Edits to an antibody Fv against an anti-anti-sigma factor

The starting design is an antibody Fv modelled against a largely helical face of an anti-anti-sigma regulatory factor from Acidobacteriota.

Target sequence: MERLPSGGRQEPPGMTEAAVVYAGNYLNRLSGERIERECRLRLEAGCRTLIVNFRDTELVNSIGISILLGIIDIAQQYNASVTFAEVNAQTAALFEMLGLTRYVSLVQGESATNGPRPIWPMDC

Starting design: VH: EVQLVESGAEVKKPGASVKVSCKASGYDFTAYNMHWVRQAPGQRLEWMGWINPSGRSLKYSQKFQDRVTITRDTSASTAYMELSSLRSEDTAIYYCARLVYVDHVFGGRRLSIDRTYWGQGTLVTVSS VL: QSALTQPASVSGSPGQSITISCTGTSSDVDFRFRVSWFQQHPGKAPKLMLYDGSKRASGVSSRFSGSKSGNTASLTISGLQAEDEADYYCSSIDSNPEMVFGGGTKLTVL

Predicted starting complex, target first:
Amino acid sequence: MERLPSGGRQEPPGMTEAAVVYAGNYLNRLSGERIERECRLRLEAGCRTLIVNFRDTELVNSIGISILLGIIDIAQQYNASVTFAEVNAQTAALFEMLGLTRYVSLVQGESATNGPRPIWPMDC
Amino acid sequence: EVQLVESGAEVKKPGASVKVSCKASGYDFTAYNMHWVRQAPGQRLEWMGWINPSGRSLKYSQKFQDRVTITRDTSASTAYMELSSLRSEDTAIYYCARLVYVDHVFGGRRLSIDRTYWGQGTLVTVSS
Amino acid sequence: QSALTQPASVSGSPGQSITISCTGTSSDVDFRFRVSWFQQHPGKAPKLMLYDGSKRASGVSSRFSGSKSGNTASLTISGLQAEDEADYYCSSIDSNPEMVFGGGTKLTVL
């Protein structure tokens, strides 16, 4: 399949193409449905690497967990990888206790920026 | 068939340690966390901790963290729980358990198992 | 601390419906998050009946149902049968996180 769109910046050497989706402060049914839809749209557009970023996330409820599992399933249908990034200690412990880490990588981000969210330079 | 078979009953004196084993069969031992839960006579169930048998992580209950050690031997598909500095109130049945709290179905496939399995329980009696 | 509170006992006659409550404190906010129910007959290991508040474990009769409102979860057993006589424990995950159990409810079938 040919690339679309053809414009825009060239990705610098060493950068990977990924869709970064932010989970927000409270991951529940409403915010979960929002990020699920965003992940689905990115997969439909051809992205095969998803990063769900938990930098601002303080609480995850059971509905939020079910939606995260759904995102992992959708990504598997597209043969795409999913990473949970910047997960705080309590949320990471919960994901480990529930067994989610068997299906997704947890990555502690480098020092979080105090400025605007990073902009990925690719069209994913 | 999934089975969790625990070691036999133990009688200990106060101040001693006990190590209970839990041999798993019928599934991939490293694919699921193993929990330890105890129940003193007539008392509620008390969670003691869990281990990821692949060696990635574990967690102890705050109540037991200074006395409990949970380990595993993946080649033997066996988990262990050791409780030190035993007291009479540690008299209880000790269970290993494979617990699952979240279940869902993905287009006809499951990413997690919705079943639990418990060992038969190991009675540990602490008396002088 | 984060004890889950259950009534010590409930009773009912065959064919009736009964409800067992399980109430957490506000400090156990994950209670709503991971509520499970276990049945335990004398001398036996616990058996999972419901998980994630209301989902039935494999092989569990539809007579067992669960609900949650605020910090209170409920287990309802309809069409009560003699074999339902047992101890029932709720379980959740607290903010640490740690698994916590209620004190148990003895169900007597009259």

Binder residues carry the prefix VH or VL, and unprefixed residues belong to the target. Numbering is sequential along each chain and follows no antibody scheme. All structures, and all judgments of whether an edit helps, harms or preserves binding, are computed rather than measured.

Much of the starting interface is hydrophobic. VH W47, VH W50 and VL I93 surround M97, while VH V102 and VL R34 meet L98. VL F33 lies across N61, S62, I65, L94 and L98, and VL P97 rests on A93 and L94. CDR-H3 also reaches L69 and D73. Hydrogen bonds join VH N33 to the E96 backbone, VH S57 to E96, and VH A31, through backbone, to R102. Each variant is built from and compared with the reference, the best design so far.

(1) With VH N33Q and VH G107K, the design is far less likely to bind, by the model. In the reference, VH N33 bonds to the E96 backbone from CDR-H1, and VH G107 grazes D73 from CDR-H3. The variant cannot be placed reliably on the target, so there are no new contacts to explain the loss.

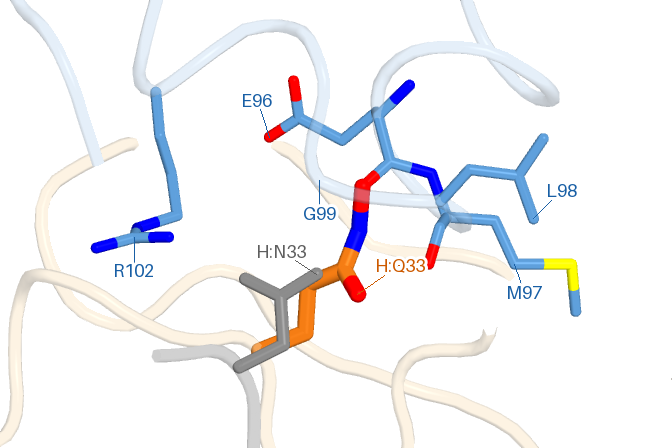
VH N33Q near E96, M97 and R102, with the old side chain gray, the new one orange and target residues blue. The close-ups each come from a single predicted structure, whose polar contacts are dashed; the description keeps to bonds found in a majority of the models.

(2) VH A31L and VH V102L leave predicted affinity about the same. VH L31 keeps the backbone hydrogen bond to R102, which need not depend on its side chain. In CDR-H3, VH L102 retains L69 and L98 and extends to I65. The added hydrophobic contact brings no evident net benefit, and neither edit is kept.

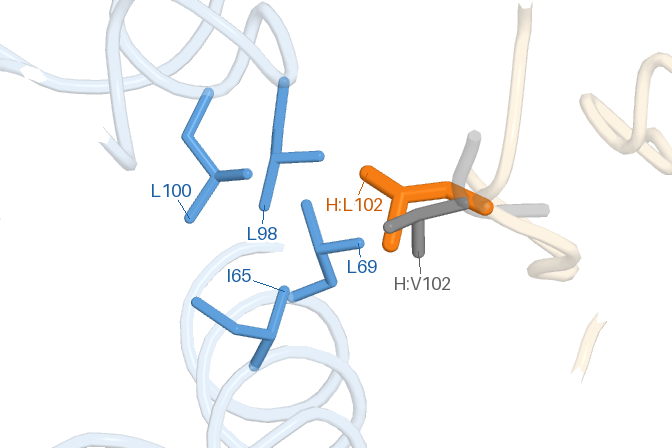
VH V102L beside I65, L69 and L98.

(3) For VH L111W with VL R32Y, predicted affinity is lower. The original residues only brush L69 and S62, respectively. VH W111 now lies against Q76 and Y103, with a backbone hydrogen bond to the latter, and VL Y32 in CDR-L1 meets L59 and L94. However, VH W50 loses M97 and VL F33 loses N61, suggesting that the new rings are accommodated at the expense of existing packing.

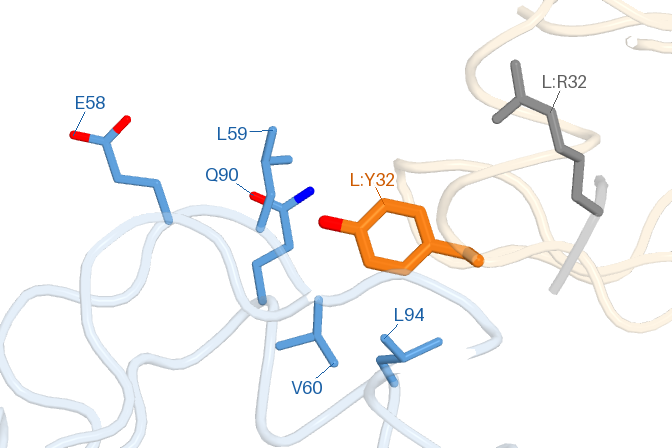
VL R32Y near L59 and L94, with the old binder superposed on the new pose.

(4) VH F106M together with VL R34F gives higher predicted affinity. Where VH F106 leaned on D73, the flexible methionine reaches L69, I72, D73 and Y103. VL F34 keeps the arginine's contact with L98 and adds S62 and I65. Both side chains plausibly suit this largely nonpolar surface better, though their contributions cannot be separated. The gain comes even though VH A31 loses its bond to R102 and VL F33 leaves N61 and S62. This variant becomes the reference.

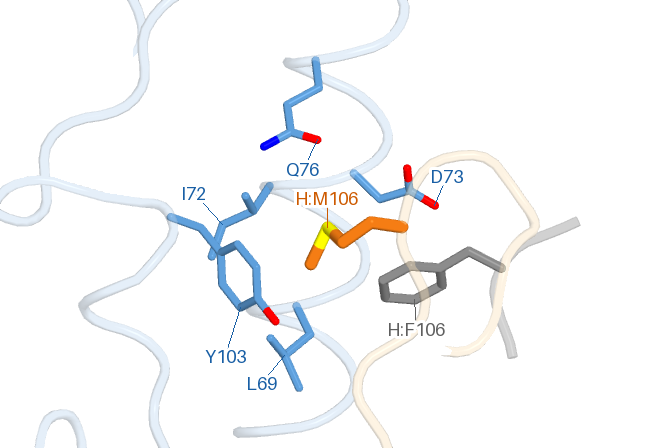
VH F106M among L69, I72, D73 and Y103, with the old binder superposed on the new pose.

(5) Combining VH W50I and VL P97L makes predicted affinity much lower. In CDR-H2, isoleucine holds M97 but gives up the tryptophan's contact with E96. In CDR-L3, leucine keeps Q90, A93 and L94 but loses the proline's contact with M97. Thinner coverage of E96 and M97 may be responsible, and a new contact between VH Y32 and R102 does not compensate.

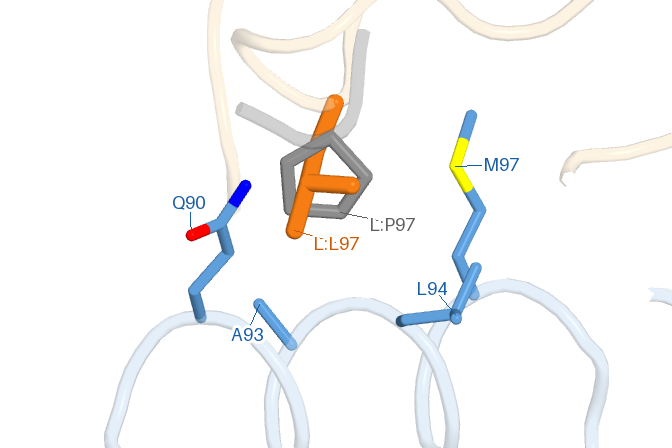
VL P97L beside Q90, A93, L94 and M97.

(6) The variant carrying VH W50F and VL I93M is about as likely to bind as the reference, by the model. Phenylalanine still covers E96 and M97, methionine in CDR-L3 still meets M97, and the VH A31 bond to R102 returns. A smaller aromatic ring appears sufficient here, but the reference is unchanged.

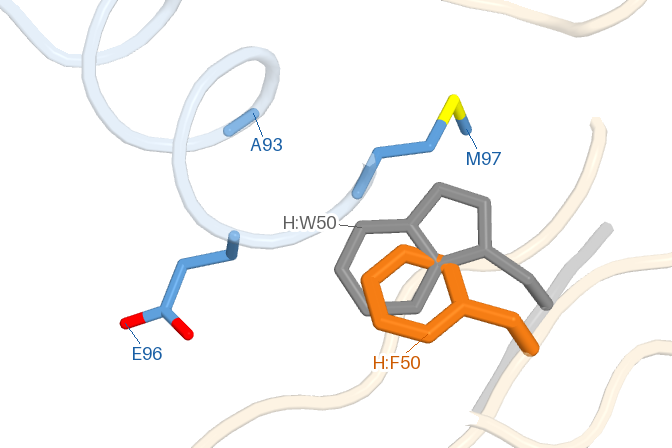
VH W50F beside A93, E96 and M97.

(7) With VH S57H and VL P97H, predicted affinity is far lower. VH H57 preserves the serine's hydrogen bond and packing with E96. VL H97 bonds to the Q90 backbone and still touches Q90 and L94, but leaves A93 and M97. Trading nonpolar packing for a polar bond may be costly, although the added bulk of VH H57 could also matter.

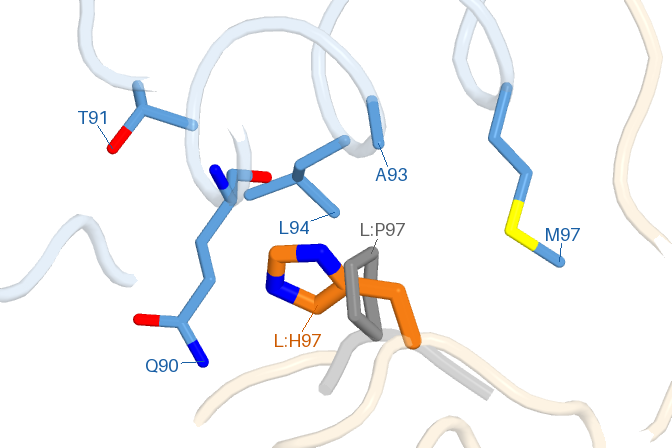
VL P97H near Q90, T91, A93, L94 and M97.

(8) VH Y101L and VL I93Y make the design much less likely to bind, by the model. VH Y101 in CDR-H3 sits against M97 and L98, whereas leucine finds no lasting contact. VL Y93 meets M97 as isoleucine did, and VH Y32 gains R102. Losing the CDR-H3 ring is a likely cause, though crowding by VL Y93 is not excluded.

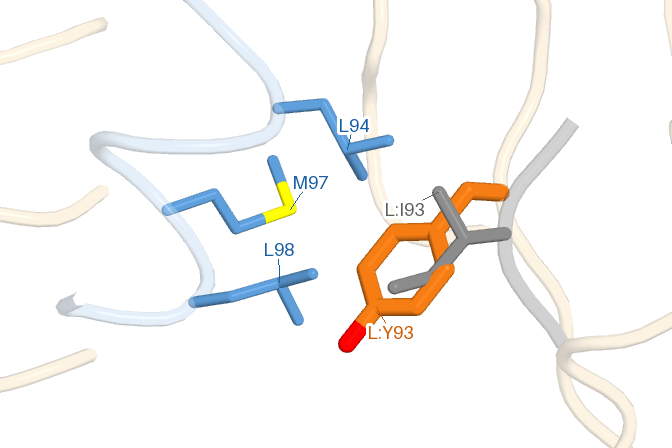
VL I93Y beside L94, M97 and L98.

(9) Pairing VH G107Y with VL P97H yields much lower predicted affinity. The glycine's backbone hydrogen bond to D73 gives way to tyrosine packing against Q76, and VH Y32 picks up R102. VL H97 again exchanges A93 and M97 for a bond to the Q90 backbone. The repetition casts suspicion on the histidine, but it is never tested alone.

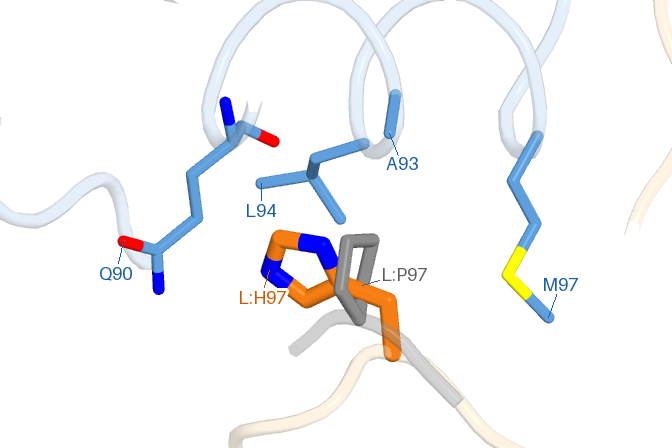
VL P97H with Q90, A93, L94 and M97.

(10) After VH R56G and VL P97I, predicted affinity is essentially unchanged. Neither VH R56 nor its replacement engages the target consistently from CDR-H2. VL I97 keeps Q90, A93, L94 and M97, the last of which leucine and histidine both lost, so reaching M97 may be what this position requires. The edits are not carried forward.

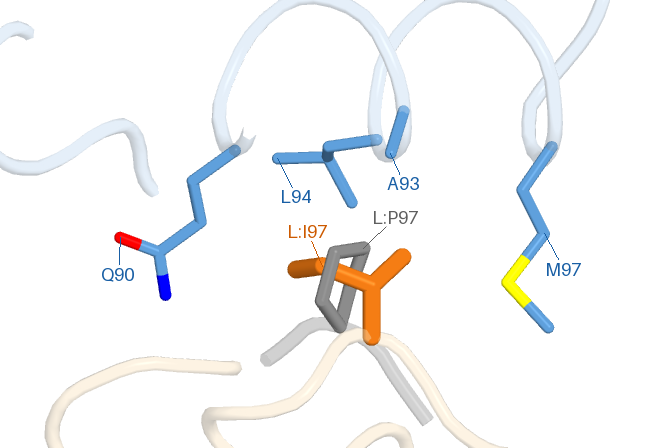
VL P97I beside Q90, A93, L94 and M97.

(11) VH W50K plus VH S57Y is far less likely to bind, by the model. Lysine forms a salt bridge with E96 and still touches M97, while tyrosine lies against E96 without the serine's hydrogen bond. VH Y32 gains R102. The charge pair apparently cannot make up for losing both a broad aromatic surface and a small hydrogen-bonding side chain.

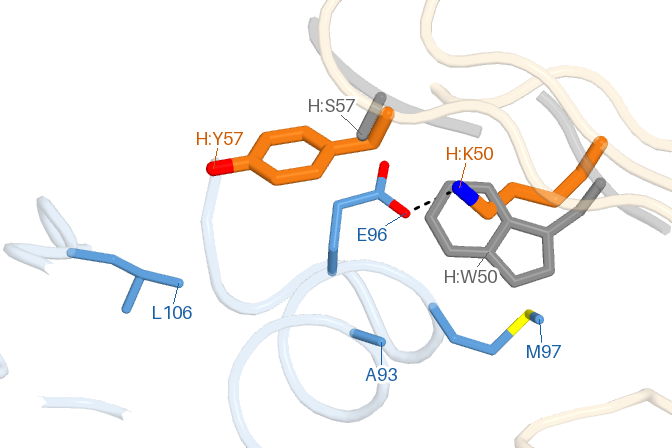
VH W50K and VH S57Y near A93, E96 and M97.

(12) With VH S112D and VL S95L, predicted affinity is higher. Neither VH S112 nor the aspartate makes a persistent target contact from CDR-H3. In CDR-L3, VL S95 has a backbone hydrogen bond to Q90, whereas leucine only skims L59 and Q90. These contacts do not explain the gain. The variant becomes the reference.

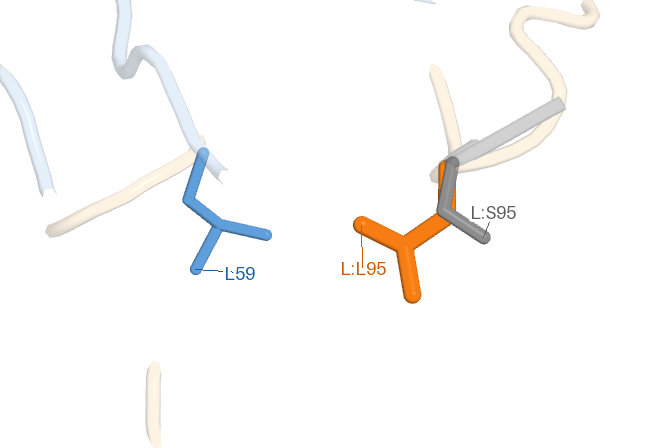
VL S95L near L59.

(13) VH N33V and VH Y101F have little net effect on predicted affinity. Valine gives up the bond to the E96 backbone and merely grazes that residue, while phenylalanine keeps M97 and L98. VH Y32 gains R102 and VH W50 gains A93. The asparagine's bond and the tyrosine's hydroxyl both seem dispensable in this setting. The reference stands.

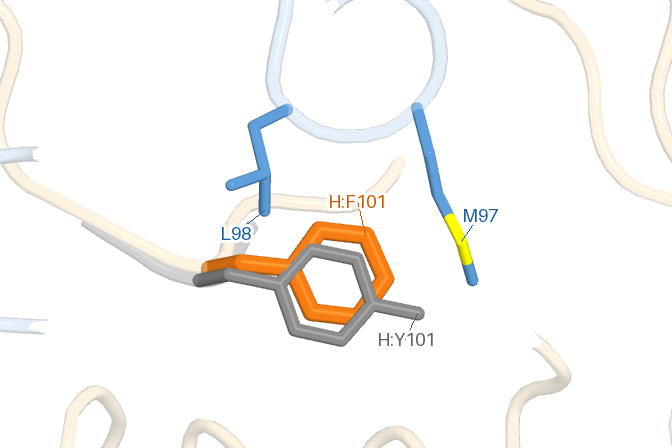
VH Y101F beside M97 and L98.

(14) Introducing VH I113P and VL D52E leaves the design much less likely to bind, by the model. The original contacts are marginal: VH I113 with R102, and VL D52, in CDR-L2, with S62 and S66. No dependable bound arrangement emerges for the variant. Proline might distort CDR-H3, but the contacts cannot settle the cause.

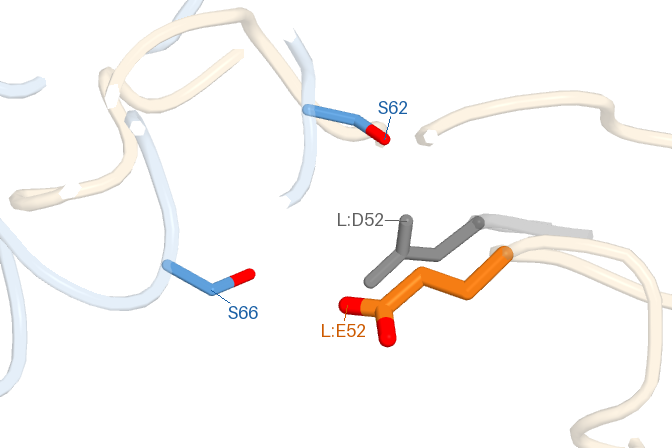
VL D52E near S62 and S66, with the variant superposed on the earlier design's pose.

(15) For VH K59R with VL R32N, predicted affinity stays about level. Arginine turns a glancing CDR-H2 contact with A93 into closer packing. Asparagine drops faint contacts with Y26 and L59 and keeps those with N61 and S62. Both positions appear peripheral, and neither edit is kept.

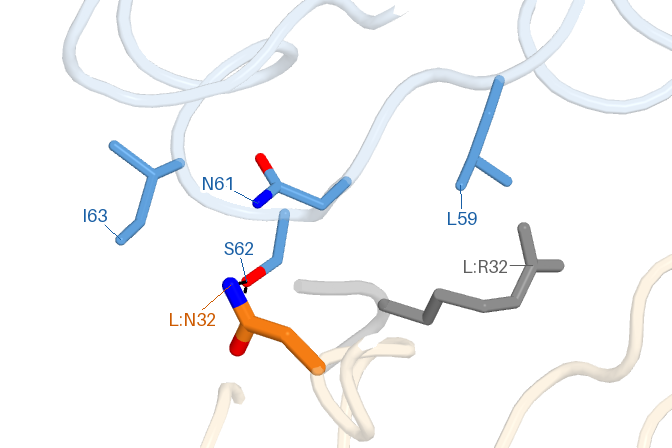
VL R32N near L59, N61 and S62.

The best design overall is variant 12, which carries VH F106M, VH S112D, VL R34F and VL S95L. Its predicted affinity is far higher than that of the starting design, and its interface is modelled with confidence.

Final design: VH: EVQLVESGAEVKKPGASVKVSCKASGYDFTAYNMHWVRQAPGQRLEWMGWINPSGRSLKYSQKFQDRVTITRDTSASTAYMELSSLRSEDTAIYYCARLVYVDHVMGGRRLDIDRTYWGQGTLVTVSS VL: QSALTQPASVSGSPGQSITISCTGTSSDVDFRFFVSWFQQHPGKAPKLMLYDGSKRASGVSSRFSGSKSGNTASLTISGLQAEDEADYYCSSIDLNPEMVFGGGTKLTVL

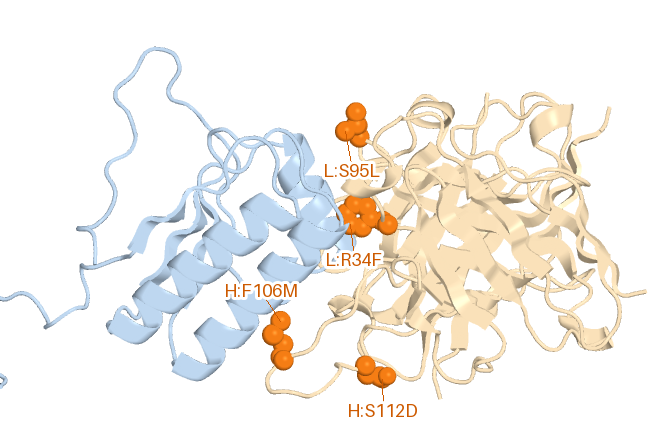
The final complex, with the target pale blue, the binder pale orange and side chains that differ from the start as orange spheres.

The predictions favor a binder that encloses M97 and L98 in aromatic and aliphatic side chains. Because the edits came in pairs, preferences at single positions are inferences. Rings suit VH 50 (tryptophan or phenylalanine) and VH 101 (tyrosine or phenylalanine), while VL 93 accepts isoleucine or methionine and VL 97 proline or isoleucine. Nearby, the favored pairing places VL F34 against I65 and L98, and VH M106 against I72, D73 and Y103. Hydrogen bonds surround this core in the final model: VH N33, VH N52 and VH S57 to E96, VH H104 to Y103 and the L98 backbone, and the VH G107 backbone to D73. VH D112 with VL L95 is also favored, for reasons the contacts leave open.

The predictions disfavor variants that remove the ring at VH 50 or VH 101, take VL 97 off M97, put large side chains at VH 57 or VH 107, or combine VH I113P with VL D52E. A new salt bridge, hydrogen bond or aromatic contact at the rim does not appear to repay lost packing around E96, M97 and L98.